# Fitting a helical minibinder to CutA

How can a binder satisfy a cluster of acidic side chains while also covering the small nonpolar residues between them? This site on the divalent-cation tolerance protein CutA, from Euryhalocaulis, mixes aspartates and glutamates with an arginine, alanines, prolines and a leucine. Nothing here is measured in a lab: structures and outcomes alike are computed.

Target sequence: MSEHRLIYSTWPDAEAAEAAARTVIAEKLAGCANILPGAVSVFQWEGKTMRDPECIMLFKTTAGSAETLIRRLAGLHPYDVPALSAIPLDEAASHAPYLAWLDESCGA

Starting binder, 90 residues: GAMRELREKVRAIKEAMEAAEKSSDLEAAREVVRLKILAFYLALKDFAKSGEVSPEQAHRAKRKMRELSRKIYKRFRKLEERLGLRPRPQ

Predicted structure:
């Protein structure tokens, strides 16, 4: 079982996204967050096809912190039902010193 | 009510931006603005869930805040360029 996670998320506003990222990193729930502005989301809402500018957020964390991180982000997120998807890292193929750094950066 | 509290939060964001433009610690001042923007979104989410703000009002308010946030981003970028804190884009 993987001990490391990438959390994929989409946010409506890069300023709000960075505020949330700084919060969860200060709380040691994630070691790092990437903020990728310039995305466009296409989705159905109340019978309409919607198109909104968004930013993509990538959080790097451990399996031990991931559930708490997701709950914390859901509470900080502007949406009622936000995208918060956990992806296990392939540890054998990943850069081991970086994974060790994540272990040191995260902790309840 | 709800609309009054949301307007007060917008005022607080604008006041924080004005203070940031005069600040010697731009990074700390920008973080204050980010937190106030997030607080607006969270208040709006709560008012929409309670029914104090309609879904249409909530959608419109989120769109307007996104637009304000983009203007604030551009203002900080210009401030950082003037102070030599970021490279000029090519």
């Amino acid at each position: 079982m993987s001990e490391h996670r990438l959390i994929y998320s989409t946010w409506p506003d890069a300023e709000a996204a960075e505020a949330a990222a700084r919060t969860v990193i200060a709380e040691k729930l994630a070691g790092c967050a990437n903020i990728l502005p310039g995305a466009v989301s296409v989705f159905q809402w109340e019978g309409k096809t919607m198109r909104d500018p968004e930013c993509i957020m990538l959080f790097k964390t451990t399996a031990g912190s991931a559930e708490t991180l997701i709950r914390r982000l859901a509470g900080l997120h502007p949406y009622d039902v936000p995208a918060l998807s956990a992806i296990p890292l392939d540890e054998a193929a990943s850069h081991a010193p970086y994974l060790a750094w994540l272990d040191e950066s995260c902790g309840a | 009510g709800a609309m009054r509290e949301l307007r007060e939060k917008v005022r607080a964001i604008k006041e924080a931006m004005e203070a940031a433009e005069k600040s010697s610690d731009l990074e700390a001042a920008r973080e204050v603005v980010r937190l106030k923007i997030l607080a607006f979104y969270l208040a709006l989410k709560d008012f929409a869930k309670s029914g104090e703000v309609s879904p249409e009002q909530a959608h419109r308010a989120k769109r307007k805040m996104r637009e304000l946030s983009r203007k604030i981003y551009k203002r900080f970028r210009k401030l950082e360029e003037r102070l030599g804190l970021r490279p000029r884009p090519q």

The binder meets the target through its second and third helices. Every swap is made in the binder, and each mutant is built from, and compared with, the running best.

## 1. Positions 27, 31 and 42

Glutamate 27 goes to leucine, glutamate 31 to aspartate and leucine 42 to phenylalanine. Both glutamates form salt bridges with target Arg22, while Leu42 rests on target Leu76. The combination is predicted to be severely damaging, with no reliable binding pose. Lost charge pairing or added bulk could be responsible.

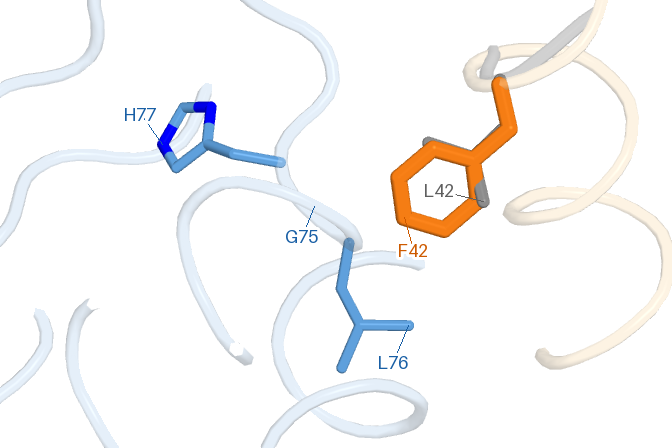
Leucine 42 to phenylalanine, overlaid on the earlier pose near target Gly75, Leu76 and His77, with the old side chain gray, the new one orange and target residues blue. Throughout, dashed lines are the polar contacts of just the one model drawn; the text follows the consensus of the predictions, so the two can differ.

## 2. Position 66

Arginine 66, which hydrogen-bonds to the backbone of target Pro12 and leans on Pro53, changes to glutamine. The swap is predicted to be advantageous and gives a new running best. Gln66 bonds to the backbone of both prolines, so a shorter, neutral amide seems to suit this spot. Binder Lys62 also picks up target Asp52 and Tyr79, although binder Lys45 loses its bond to target Ala74.

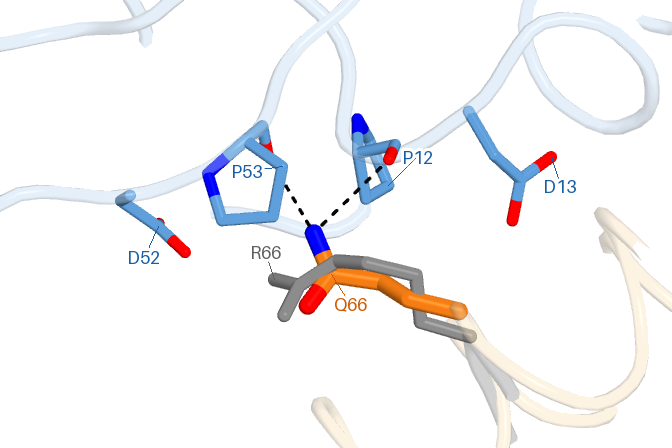
Arginine 66 to glutamine, with target Pro12, Asp13, Asp52 and Pro53.

## 3. Positions 14 and 65

This mutant takes lysine 14 to isoleucine and methionine 65 to glutamine. Lys14 has no lasting target contact, and Met65 only grazes target Asp13. Predicted to be advantageous, both swaps are carried forward. Neither adds a contact itself; binder His59 gains a hydrogen bond to target Asp52, while binder Lys62 leaves target Tyr79. These shifts do not clearly explain the gain.

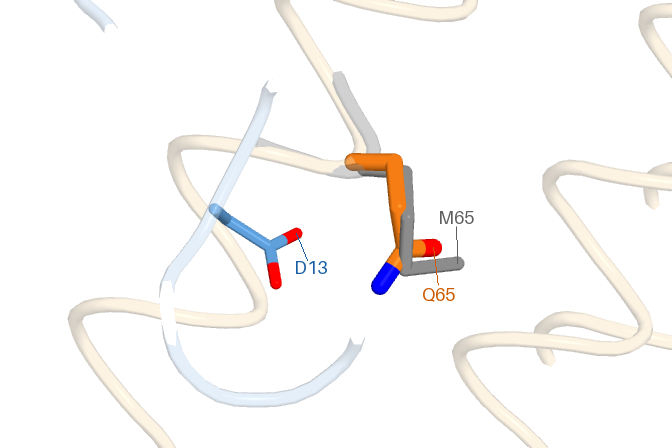
Methionine 65 to glutamine, beside target Asp13.

## 4. Position 34

The swap is arginine 34 to lysine. Arg34 pairs with target Glu15 and Glu18 and lies against Ala19, close to the like-charged Arg22. The change is predicted to be highly damaging, and the model finds no dependable pose. Lysine may keep the repulsion from target Arg22 while bridging the glutamates less well.

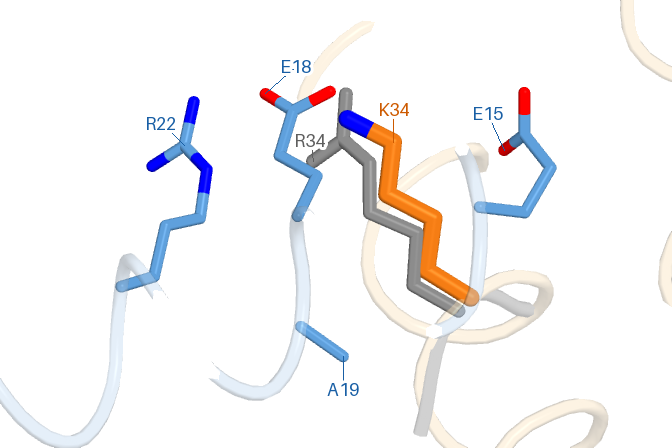
Arginine 34 to lysine, with target Glu15, Glu18, Ala19 and Arg22.

## 5. Position 41

Tyrosine 41 goes to arginine. The tyrosine sits against target Pro12, Asp13, Ala16 and Pro78 and hydrogen-bonds to Asp13. The prediction is strongly damaging, leaving the binder's placement uncertain. Arginine could pair with the aspartate, but probably cannot replace a flat ring between prolines.

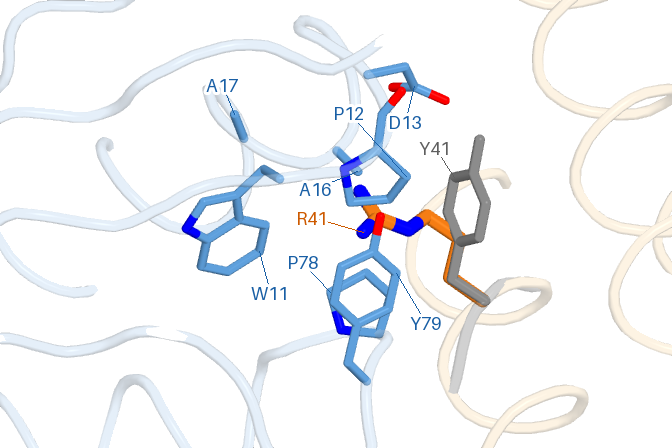
Tyrosine 41 to arginine, overlaid on the earlier pose among target Pro12, Asp13, Ala16 and Pro78.

## 6. Position 73

Tyrosine 73, in only slight contact with target Glu15, changes to lysine. This is predicted to be very damaging, and no convincing complex forms. So light a contact does not explain the loss, though the ring might support the binder's own helices.

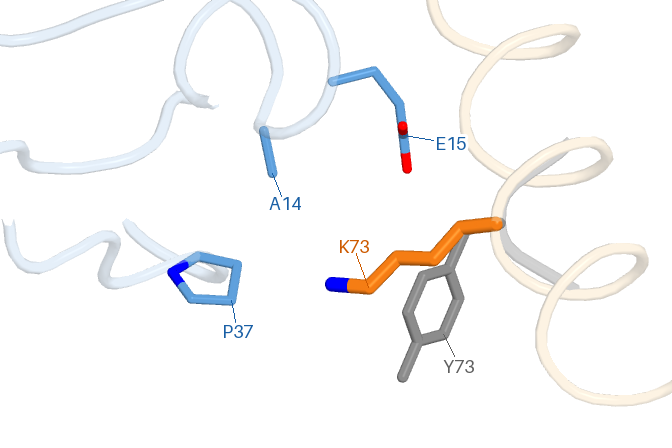
Tyrosine 73 to lysine, overlaid on the earlier pose near target Ala14, Glu15 and Pro37.

## 7. Position 34

Here the swap is arginine 34 to tryptophan, replacing the salt-bridge partner of target Glu15 and Glu18. A heavily damaging effect is predicted, without a trustworthy pose. The rigid indole is probably too large to sit against the target helix at Ala19.

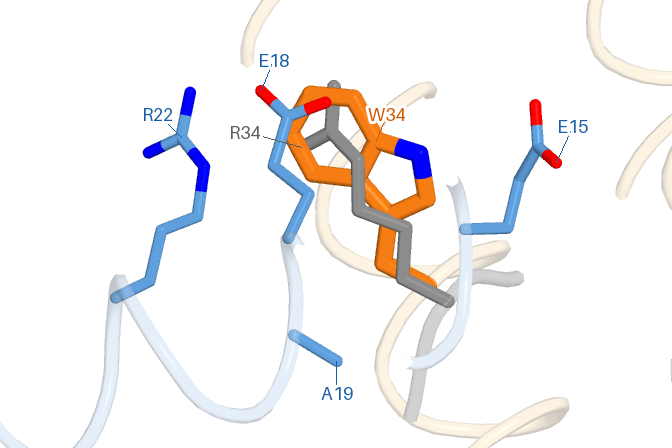
Arginine 34 to tryptophan, with target Glu15, Glu18, Ala19 and Arg22.

## 8. Position 69

Serine 69, which touches and hydrogen-bonds to target Asp13, goes to tyrosine. The mutant is predicted to be severely damaging. Tyr69 spreads over target Asp13, Ala14 and Glu15, but the hydrogen bond disappears. Wider contact apparently cannot replace a small hydroxyl placed right beside the carboxylate.

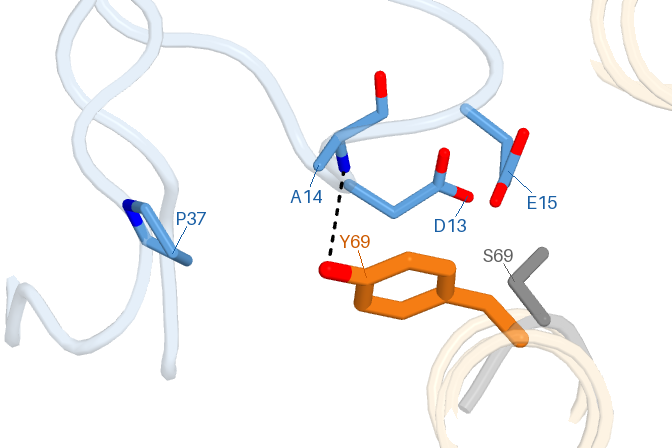
Serine 69 to tyrosine, with target Asp13, Ala14, Glu15 and Pro37.

## 9. Position 37

Isoleucine 37 to methionine changes a side chain resting on target Glu15. The predicted result is strongly damaging, with the pose unresolved. A long, flexible chain may fit here less well than a compact one branched near the backbone.

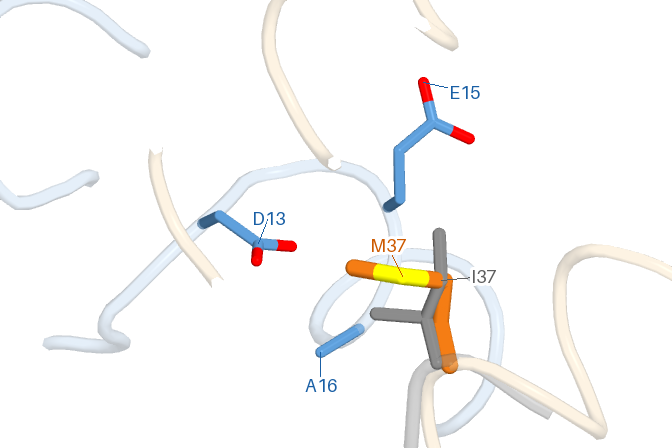
Isoleucine 37 to methionine, overlaid on the earlier pose by target Asp13, Glu15 and Ala16.

## 10. Position 38

Leucine 38, which covers target Ala19 and Leu76, changes to valine. This swap is predicted to be highly damaging. Val38 merely brushes target Ala16 and Ala19, and binder Leu42 also loses its packing against target Leu76. Valine appears too short to fill this nonpolar patch.

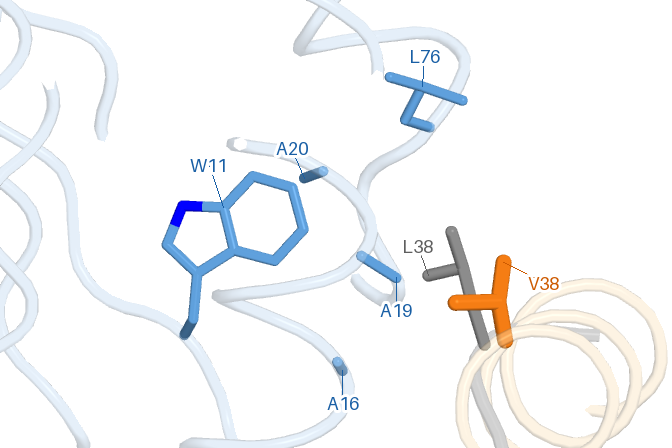
Leucine 38 to valine, with target Ala16, Ala19, Ala20 and Leu76.

## 11. Positions 31, 38 and 49

The swaps are glutamate 31 to proline, leucine 38 to arginine and lysine 49 to arginine. The original residues meet target Arg22, the Ala19 and Leu76 patch, and Asp80, respectively. Together the changes are predicted to be very damaging, and no reliable pose emerges. Proline can break a helix and arginine would bring charge into a nonpolar patch, but their effects cannot be separated.

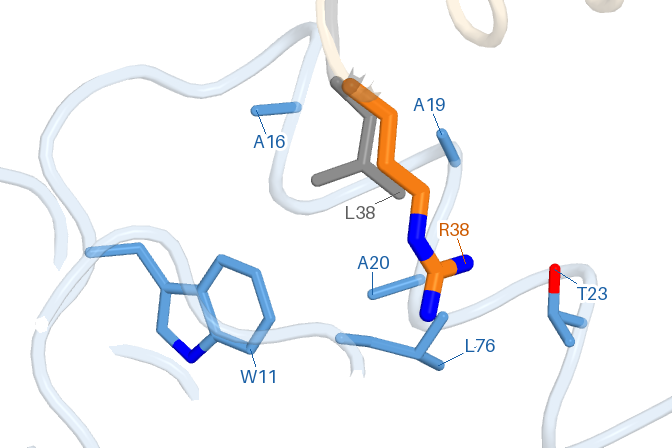
Leucine 38 to arginine, overlaid on the earlier pose near target Ala16, Ala19 and Leu76.

## 12. Position 55

Proline 55, which skims target Trp45 and Glu46, goes to isoleucine. The swap is predicted to be tolerated, with about the same outcome, and is not kept. Ile55 settles against target Trp45, but binder Leu38 loses target Leu76. Gains and losses around the interface may simply cancel.

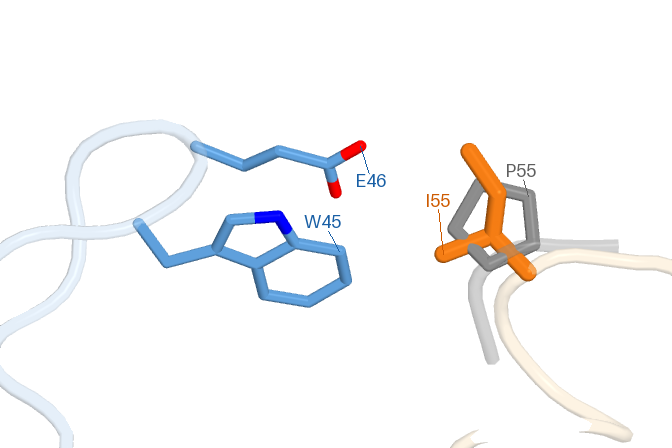
Proline 55 to isoleucine, beside target Trp45 and Glu46.

## 13. Positions 62 and 66

This mutant combines lysine 62 to valine with glutamine 66 to leucine. Lys62 touches target Pro12 and pairs with Asp52; Gln66 bonds to the backbone of target Pro12 and Pro53. The pair is predicted to be severely damaging, and the binder has no assured position. Neither new side chain can hydrogen-bond, which plausibly leaves these target groups without partners.

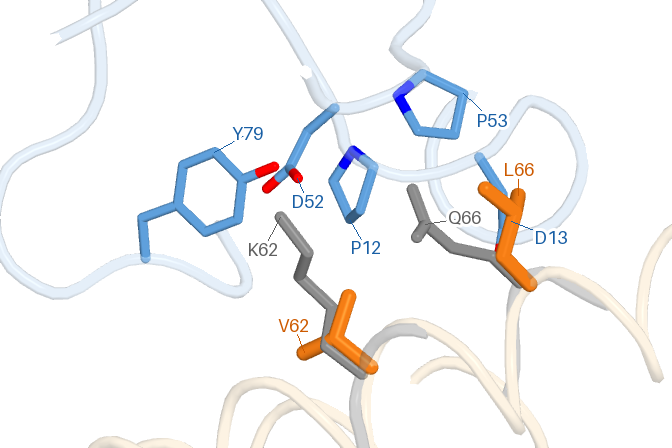
Glutamine 66 to leucine and lysine 62 to valine, overlaid on the earlier pose near target Pro12, Asp52, Pro53 and Tyr79.

## 14. Positions 30 and 49

Arginine 30 goes to glutamate and lysine 49 to glutamate. They form salt bridges with target Glu15 and Asp80, respectively. Strongly damaging is again the prediction, with no credible pose. Both reversals would turn attraction into repulsion, though each one's share is unknown.

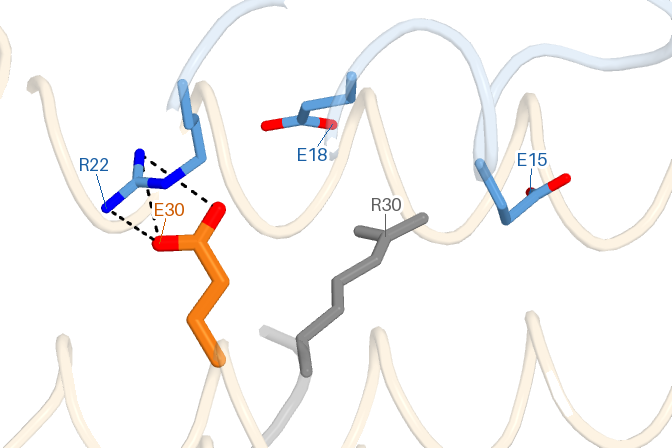
Arginine 30 to glutamate, with target Glu15, Glu18 and Arg22.

## 15. Position 34

The swap is arginine 34 to alanine, at the residue that bridges target Glu15 and Glu18 near Arg22. It is predicted to be advantageous, and the mutant becomes the running best. Ala34 still lies against target Glu18 and Ala19, and binder Arg30 now packs against target Glu18 and Arg22, although binder Glu31 loses its salt bridge. Unlike lysine or tryptophan, alanine removes both bulk and a charge near target Arg22, which may outweigh the lost ion pairs.

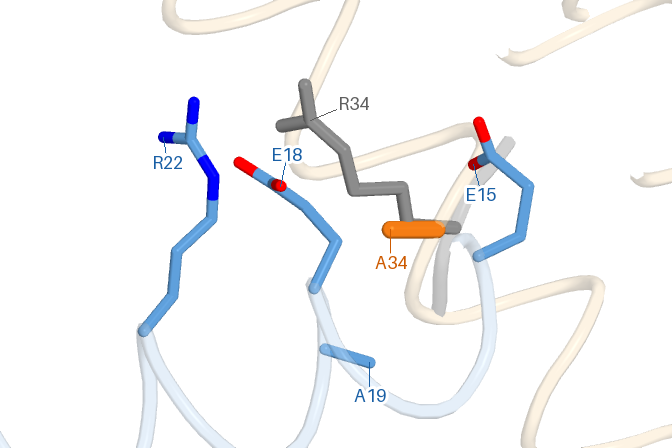
Arginine 34 to alanine, with target Glu15, Glu18, Ala19 and Arg22.

## 16. Positions 35 and 42

Leucine 35 changes to threonine and leucine 42 to glutamine. Both make only light contact, Leu35 with target Ala19 and Thr23, and Leu42 with target Leu76, His77 and Pro78. The mutant is predicted to be highly damaging. Thr35 loses steady contact, Gln42 grazes target Gly75 and Leu76, and binder Leu38 comes off target Pro78. Added polarity may loosen the neighboring nonpolar packing.

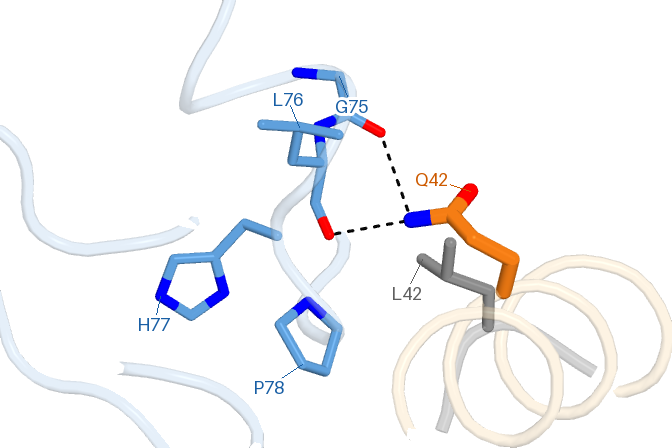
Leucine 42 to glutamine, with target Gly75, Leu76, His77 and Pro78.

## 17. Positions 34, 66 and 73

Alanine 34 goes to aspartate, glutamine 66 to methionine and tyrosine 73 to arginine. Ala34 touches target Glu18 and Ala19, Gln66 bonds to the two target proline backbones, and Tyr73 now rests on target Ala14 and Glu15. A very damaging outcome is predicted, with no dependable pose. An acid beside target Glu18, the lost amide and the lost ring could each contribute.

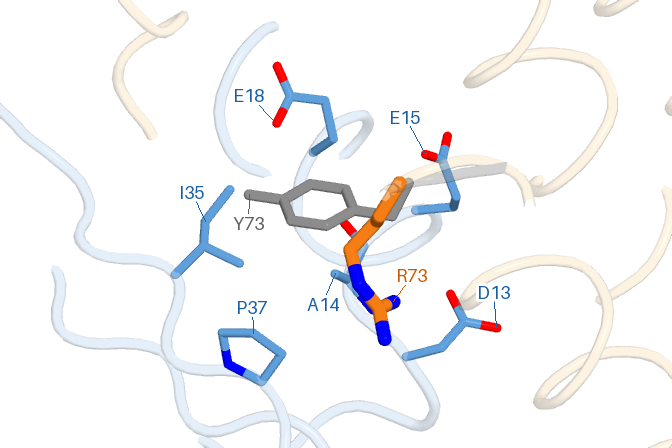
Tyrosine 73 to arginine, overlaid on the earlier pose near target Ala14, Glu15 and Glu18.

## 18. Positions 35, 37 and 72

The swaps are leucine 35 to threonine, isoleucine 37 to threonine and isoleucine 72 to threonine. Leu35 brushes target Ala19 and Thr23, and both isoleucines lie against target Glu15. The set is predicted to be advantageous and is kept. Thr35 still grazes target Ala19, Thr37 retains its packing and Thr72 hydrogen-bonds to target Glu15; binder Tyr73 gains a bond to target Glu18. Compact polar neighbors probably suit the carboxylate, though no swap is isolated. Thr35 also appears in mutant 16, making Gln42 the likelier cause of that loss.

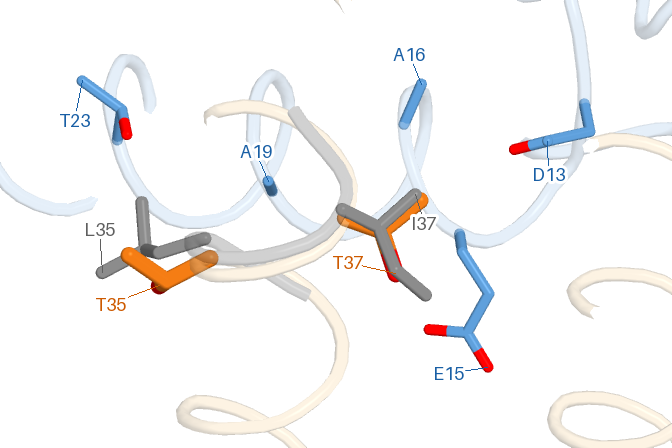
Isoleucine 37 to threonine and leucine 35 to threonine, with target Glu15, Ala16, Ala19 and Thr23.

## The overall best

Mutant 18 is the overall best, with a confidently modelled interface and a large predicted gain over the start. It carries the new binder residues Ile14, Ala34, Thr35, Thr37, Gln65, Gln66 and Thr72.

Final sequence: GAMRELREKVRAIIEAMEAAEKSSDLEAAREVVATKTLAFYLALKDFAKSGEVSPEQAHRAKRKQQELSRKTYKRFRKLEERLGLRPRPQ

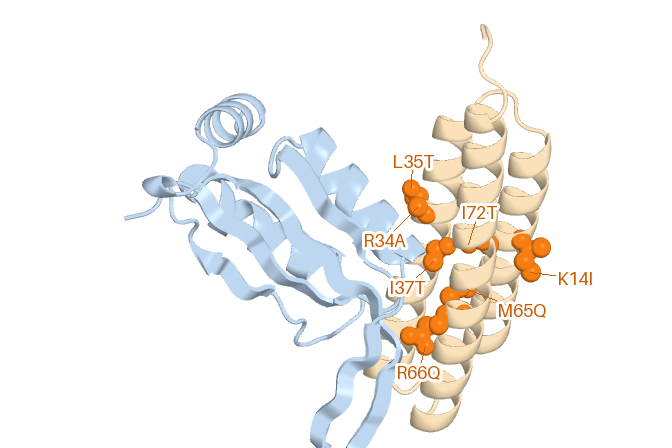
The whole final complex, with the target pale blue, the binder pale orange and side chains that differ from the start as orange spheres.

## What this target wants

The predictions favor a nonpolar center: binder Leu38 reaching target Ala19, Leu76 and Pro78, and binder Tyr41 lying between target Pro12 and Pro78 while bonding to Asp13. Along the acidic stretch from target Asp13 to Glu18, they favor compact binder residues, namely Ala34, Ser69 and, as part of a set, Thr37 and Thr72, alongside the ring of Tyr73. Binder Gln66 supplies an amide for the backbone of target Pro12 and Pro53. Around the rim, the best model pairs binder Glu27, Arg30, Lys49 and Arg63 with target Arg22, Glu15, Asp80 and Asp52, respectively.

In the binder, the predictions argue against shortening Leu38, trading Tyr41 or Tyr73 for a basic residue, placing lysine or tryptophan at 34, and lengthening the side chain at 37 or 69. Less certainly, because these swaps come in groups, they also disfavor reversing the rim charges, making 42 polar, and making 62 and 66 nonpolar.